The site to be covered is a mostly nonpolar patch of beta strands, with lysines and loop backbone around it, so a binder has to bury greasy side chains while accommodating the polar groups nearby. The target is a secretion system C-terminal sorting domain-containing protein from Ignavibacteriota, possibly just one domain of it. All structures and binding effects here are inferred by computation, not observed.

Target sequence: MSQVRRLKQIDFDGTFSYSNEVGVDYKVPVSYSLEQNFPNPFNPETEISFSLAKSDNVTLKVYNILGSEVATLVNEFLEAGKHTIKFNASDLTSGVYLYTIKSGNFTATRKMILMK

Starting design, a 67-residue minibinder: DNDEEDEEEKEEFKAEFVRIERLVENGKITYERAIEIYAELREAFSNEKLRKIIQQLIEFYEAEIKQ

Folding the sequences together gives this model.
């Protein structure tokens, strides 16, 4: 009975790194995501976080509600994982803004409120 | 005075905004209902900056419906 469990980690071949092999695949999937900015509403600073499943070139851009680009926050190669970007909107007027991430085939948009 | 009234309206807007957006995200109200609620909220405020922000929220949801 209990030896079966030790045989399960078995191995067997003396690869004592692990028998259990329970964590054999340490590539925990990191999924793509775009988080809601915090604080929201904000004045004039906020943080925007996102996660990348793969390293890639990333753009993170801010638009007004008419669709005109008003800022580019990220335009560079970033490694997979979580990233947090600080945004200072001192030069923008109070209003609703959209921020859009693109990384490979991943794209997402959220709204945020600048309330000075 | 006007400054005190502005701060009271800002705080009221922040609370209502969080409440309404949570309802939308959780599927508790439709975009059409959110527009109705924001329109009523806009009429309750005298602060022109807040009225403009609320109008932009309405326009955002109107655009989402038309897609």
């Amino acid at each position: 009975m209990s030896q079966v469990r030790r045989l399960k980690q078995i191995d067997f071949d003396g690869t004592f790194s692990y028998s259990n092999e329970v964590g054999v695949d340490y590539k925990v999937p990191v999924s793509y995501s775009l988080e809601q900015n915090f604080p929201n509403p904000f004045n004039p600073e906020t943080e925007i976080s996102f996660s990348l499943a793969k390293s890639d070139n990333v753009t993170l851009k801010v638009y007004n509600i008419l669709g005109s680009e008003v800022a580019t926050l990220v335009n560079e190669f970033l490694e997979a994982g979580k990233h947090t970007i600080k945004f200072n909107a001192s030069d923008l007027t109070s209003g609703v803004y959209l921020y859009t991430i693109k990384s490979g085939n991943f794209t997402a948009t959220r709204k945020m409120i600048l309330m000075k | 005075d006007n400054d005190e009234e502005d701060e009271e309206e800002k705080e009221e807007f922040k609370a209502e905004f969080v409440r309404i957006e949570r309802l939308v995200e959780n599927g508790k109200i439709t975009y059409e209902r959110a527009i109705e609620i924001y329109a009523e909220l806009r009429e309750a405020f005298s602060n022109e900056k807040l009225r403009k922000i609320i109008q932009q929220l309405i326009e955002f949801y109107e655009a989402e419906i038309k897609q």

The binder presents helix 1 and helix 3 to the target. Changes are always in the binder, and each mutant is made from and compared with the baseline, the best design so far.

The first mutant changes lysine 49 to arginine and leucine 57 to phenylalanine, and is expected to be a much weaker binder. Lys49 originally lies against the target's Ser94 and hydrogen bonds to its Lys116 backbone, while Leu57 nestles among its Val96, Lys111 and Ile113. No reliable complex emerges. A rigid ring may crowd the space leucine fills, though arginine could share the blame.

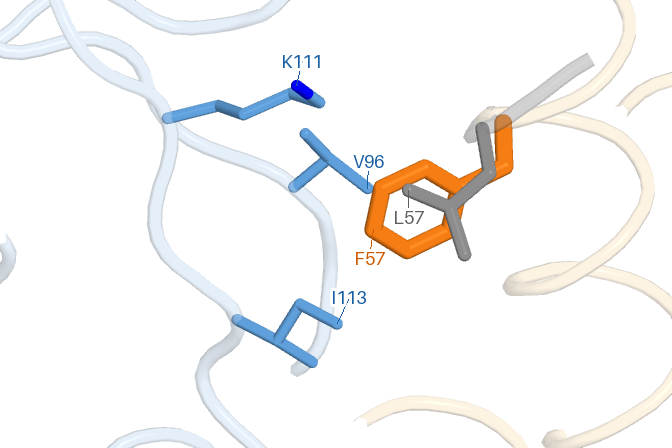
Leucine 57 to phenylalanine near Val96, Lys111 and Ile113, with the old side chain gray, the new one orange and target residues blue. Throughout, dashed lines are the polar contacts of just the one model drawn; only those that persist from model to model count as bonds in the text.

Changing glutamine 56 to glutamate and phenylalanine 60 to tyrosine is predicted to be beneficial. Like the glutamine, Glu56 touches the target's Ile65 and Val96 and hydrogen bonds to the Val96 backbone. Tyr60 keeps the ring against the target's Leu98 and Lys111. Elsewhere, binder Lys52 gains a hydrogen bond to the target's Ser94 backbone, while Phe13 leaves the target's Ile113 and Lys49 loosens from Ser94. The contacts give no clear cause for the gain. Both changes enter the baseline.

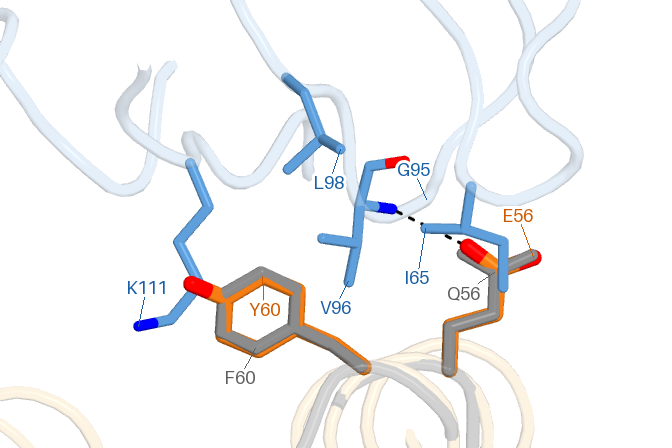
Glutamine 56 to glutamate and phenylalanine 60 to tyrosine, with target Ile65, Val96, Leu98 and Lys111.

With glutamate 21 to arginine and leucine 50 to tyrosine, a far weaker binder is expected. Glu21 forms a salt bridge with the target's Lys111, and Leu50 rests on its Met115. The mutant has no dependable placement, plausibly because arginine sets like charges together, because tyrosine is too bulky, or both.

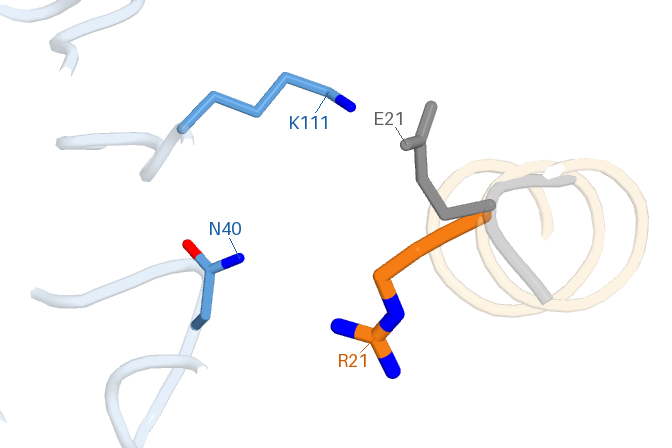
Glutamate 21 to arginine, overlaid on the earlier design's pose, with target Asn40 and Lys111.

Glutamate 21 to glutamine with leucine 57 to asparagine is predicted to be strongly deleterious. The binding geometry becomes uncertain. Glutamine cannot keep the salt bridge, and asparagine brings a polar amide to the target's Val96 and Ile113, where burying it would probably cost hydration with little return.

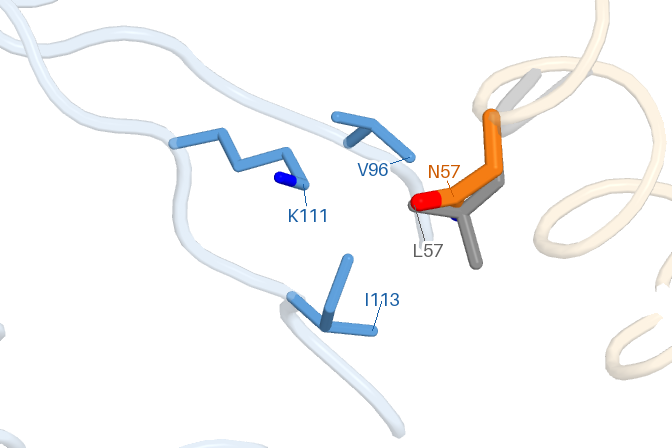
Leucine 57 to asparagine, superimposed on the earlier design's pose, with target Val96, Lys111 and Ile113.

Lysine 49 to arginine plus leucine 57 to arginine is expected to give a much weaker binder. No convincing complex is modelled. Lys49 only grazes the target in this baseline, so I suspect position 57, where a positive charge would face hydrocarbon and the target's own Lys111.

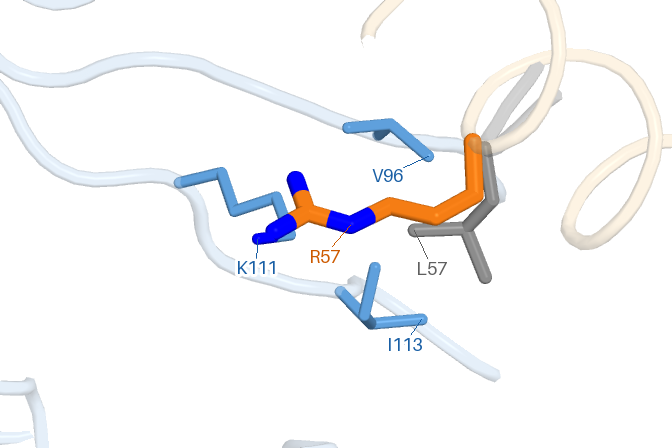
Leucine 57 to arginine, placed on the earlier design's pose, beside target Val96, Lys111 and Ile113.

Phenylalanine 17 to tyrosine with tyrosine 60 to phenylalanine is predicted to be neutral. Tyr17 stays on the target's Ile113 but gives up its Asn40 and Pro41, while Phe60 covers Leu98 and Lys111 as before. The rings seem to matter more than the hydroxyls. The baseline stays.

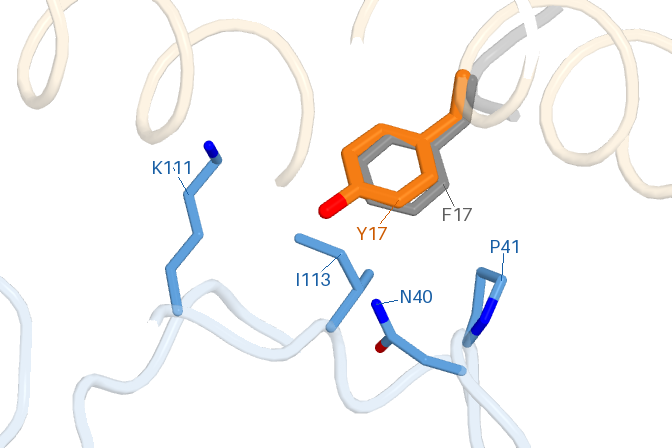
Phenylalanine 17 to tyrosine, with target Asn40, Pro41, Lys111 and Ile113.

For lysine 14 to valine and glutamate 56 to phenylalanine, the prediction is a far weaker binder. The model finds no trustworthy arrangement. Valine probably lacks the reach of Lys14, which stretches along the target's Pro41 and Met115, and phenylalanine has no side-chain group to hydrogen bond with the Val96 backbone.

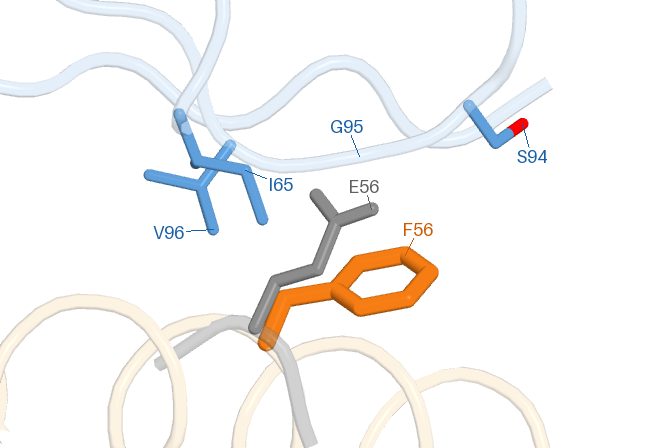
Glutamate 56 to phenylalanine, with target Ile65, Ser94, Gly95 and Val96.

Phenylalanine 17 to threonine alongside leucine 57 to tyrosine is predicted to be highly deleterious. Tyr57 keeps leucine's neighbors, but little Thr17 just brushes the target's Ile113 and misses Asn40 and Pro41. Binder Phe13 regains Ile113, yet Lys10 and Lys52 lose their hydrogen bonds to the target's Lys116 and Ser94 backbone, and Glu59 leaves its Ile65. A hollow at 17 and extra bulk at 57 may together unseat the helices.

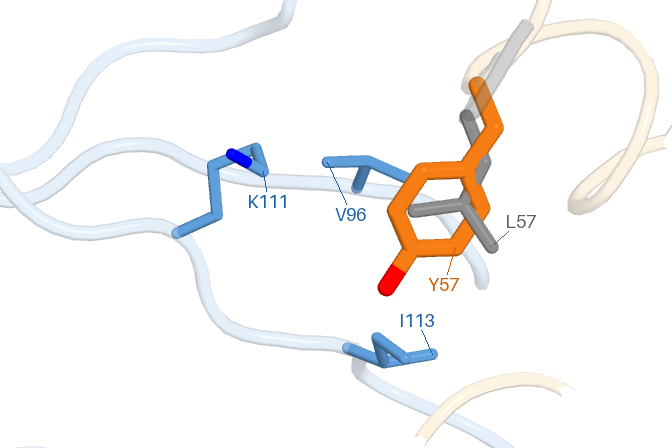
Leucine 57 to tyrosine among target Val96, Lys111 and Ile113.

The mutant with phenylalanine 13 to methionine and tyrosine 60 to leucine is expected to be a weaker binder. Met13 still meets the target's Met115, which binder Phe17 now touches too. Leu60, however, trades the target's Leu98 and Lys111 for Ile65 and Val96. Binder Ile53, Glu59 and Tyr61 also lose packing against Ile113, Ile65 and Lys111, respectively. This suggests that position 60 needs a ring to span its patch, although Met13 may contribute.

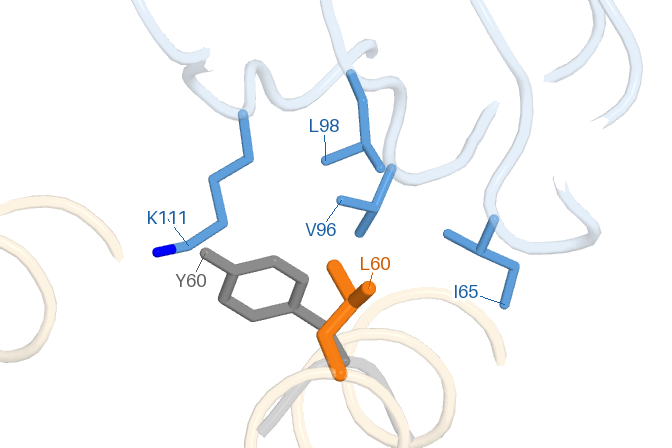
Tyrosine 60 to leucine, with target Ile65, Val96, Leu98 and Lys111.

Lysine 49 to glutamate with tyrosine 60 to phenylalanine comes out neutral in the prediction. Either charge at 49 merely skims the target's Ser94 and Lys116, which may be why the reversal is tolerated, and Phe60 again holds Leu98 and Lys111. Neither change is kept.

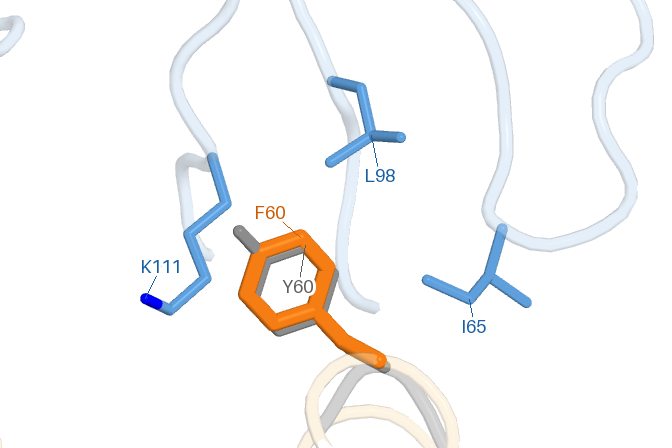
Tyrosine 60 to phenylalanine, with target Ile65, Leu98 and Lys111.

Changing isoleucine 53 to glycine and leucine 57 to methionine is predicted to be severely deleterious. Ile53 covers the target's Ser94, Ile113 and Met115, one helical turn from Leu57, and the mutant has no well-defined binding mode. Glycine likely leaves a cavity and loosens the helix, so this says little about methionine alone.

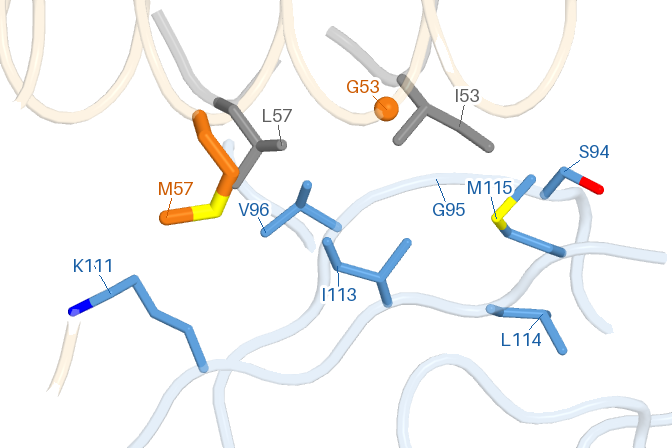
Isoleucine 53 to glycine and leucine 57 to methionine, with target Val96, Lys111, Ile113 and Met115.

Lysine 14 to methionine and glutamate 56 to leucine together make what is expected to be a much weaker binder. Neither newcomer stays in contact with the target, so the Val96 backbone bond goes. The binder shifts, and its Lys10, Phe13 and Phe17 lose their holds on the target's Lys116, Met115 and Pro41, respectively. The polar ends of the original side chains may help set the helices in place.

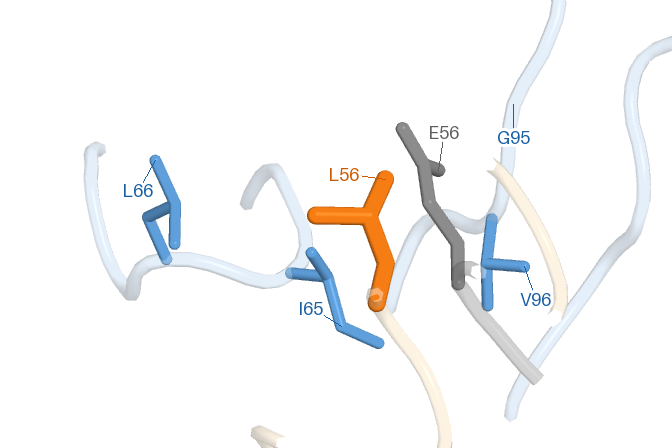
Glutamate 56 to leucine, with target Ile65, Leu66, Gly95 and Val96.

Lysine 14 to arginine with lysine 52 to arginine is predicted to be about neutral. Arg14 keeps the target's Pro41 but not its Met115, and Arg52 drops the Ser94 backbone bond. Those lost contacts appear dispensable. The baseline is unchanged.

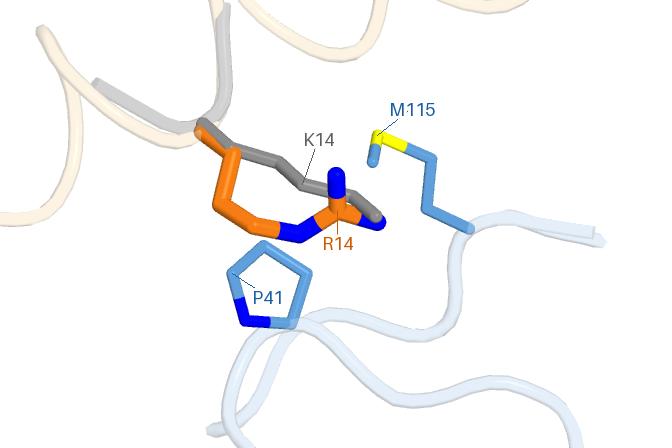
Lysine 14 to arginine, with target Pro41 and Met115.

Glutamate 21 to lysine combined with leucine 57 to phenylalanine is expected to yield a far weaker binder. Again no credible complex forms. The salt bridge to the target's Lys111 would turn into repulsion, just as a larger ring arrives beside that same lysine.

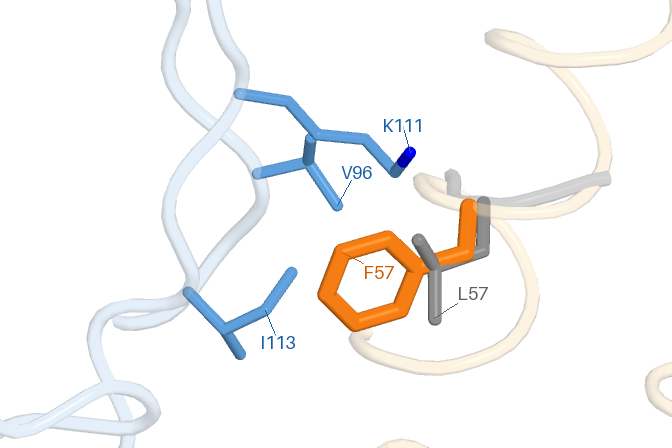
Leucine 57 to phenylalanine, laid over the earlier design's pose, with target Val96, Lys111 and Ile113.

Isoleucine 53 to valine with glutamate 56 to arginine is predicted to be very deleterious. The binder's position is unresolved. Valine trims the packing on the target's Ile113 and Met115, while arginine lacks the side-chain oxygen shared by glutamine and glutamate, the likely acceptor for the Val96 backbone.

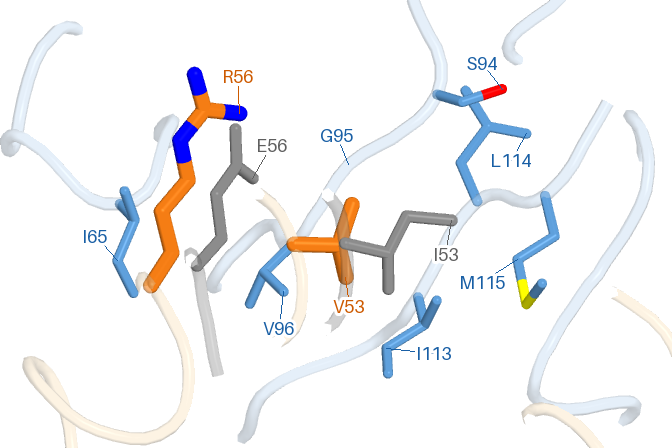
Isoleucine 53 to valine and glutamate 56 to arginine, with target Ile65, Val96, Ile113 and Met115.

With valine 18 to histidine and lysine 49 to methionine, the design is expected to be a stronger binder. Val18 makes no lasting contact, whereas His18 hydrogen bonds to the target's Asn40 backbone. Met49 settles onto its Ser94, Met115 and Lys116, perhaps because an uncharged, flexible chain is easier to bury than lysine. Either change could account for the gain, and both are kept.

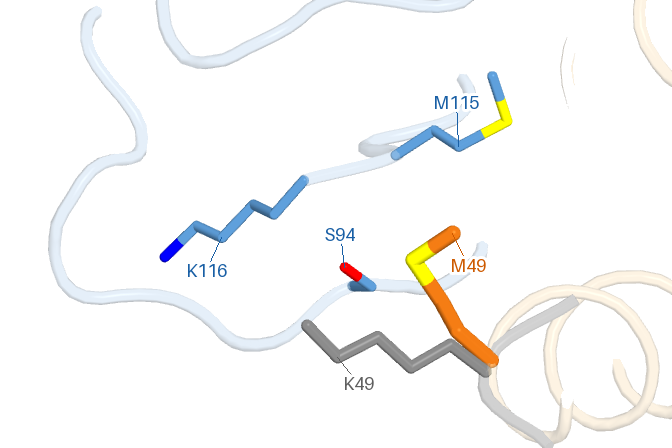
Lysine 49 to methionine, with target Ser94, Met115 and Lys116.

That mutant is the best overall. Carrying His18, Met49, Glu56 and Tyr60, it has a confidently modelled interface and is expected to be a much stronger binder than the starting design.

Final sequence: DNDEEDEEEKEEFKAEFHRIERLVENGKITYERAIEIYAELREAFSNEMLRKIIQELIEYYEAEIKQ

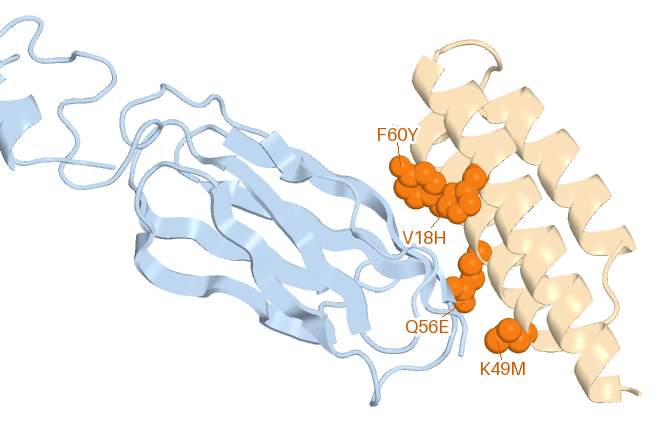
The final complex, with the target pale blue, the binder pale orange and side chains that differ from the start as orange spheres.

Since every change comes in a pair, single-position preferences remain inferences. The predictions favor a closely fitted nonpolar core: binder Ile53 and Leu57 over the target's Val96, Ile113 and Met115, backed by Phe13 and Leu50, with aromatic rings at 17 against Ile113 and at 60 against Leu98 and Lys111.

Around that core, they favor glutamate at 21 and Tyr61 facing the target's Lys111, a hydrogen bond acceptor at 56 for the Val96 backbone, a long basic side chain at 14, and Lys10 reaching the Lys116 backbone. His18 and Met49 together extend the edges. They disfavor shrinking 17 or 53, removing the ring at 60, losing the negative charge at 21, and putting hydrophobic or basic residues at 56. Every mutant that replaces Leu57 is predicted to bind far more weakly, so leucine is the safest choice there.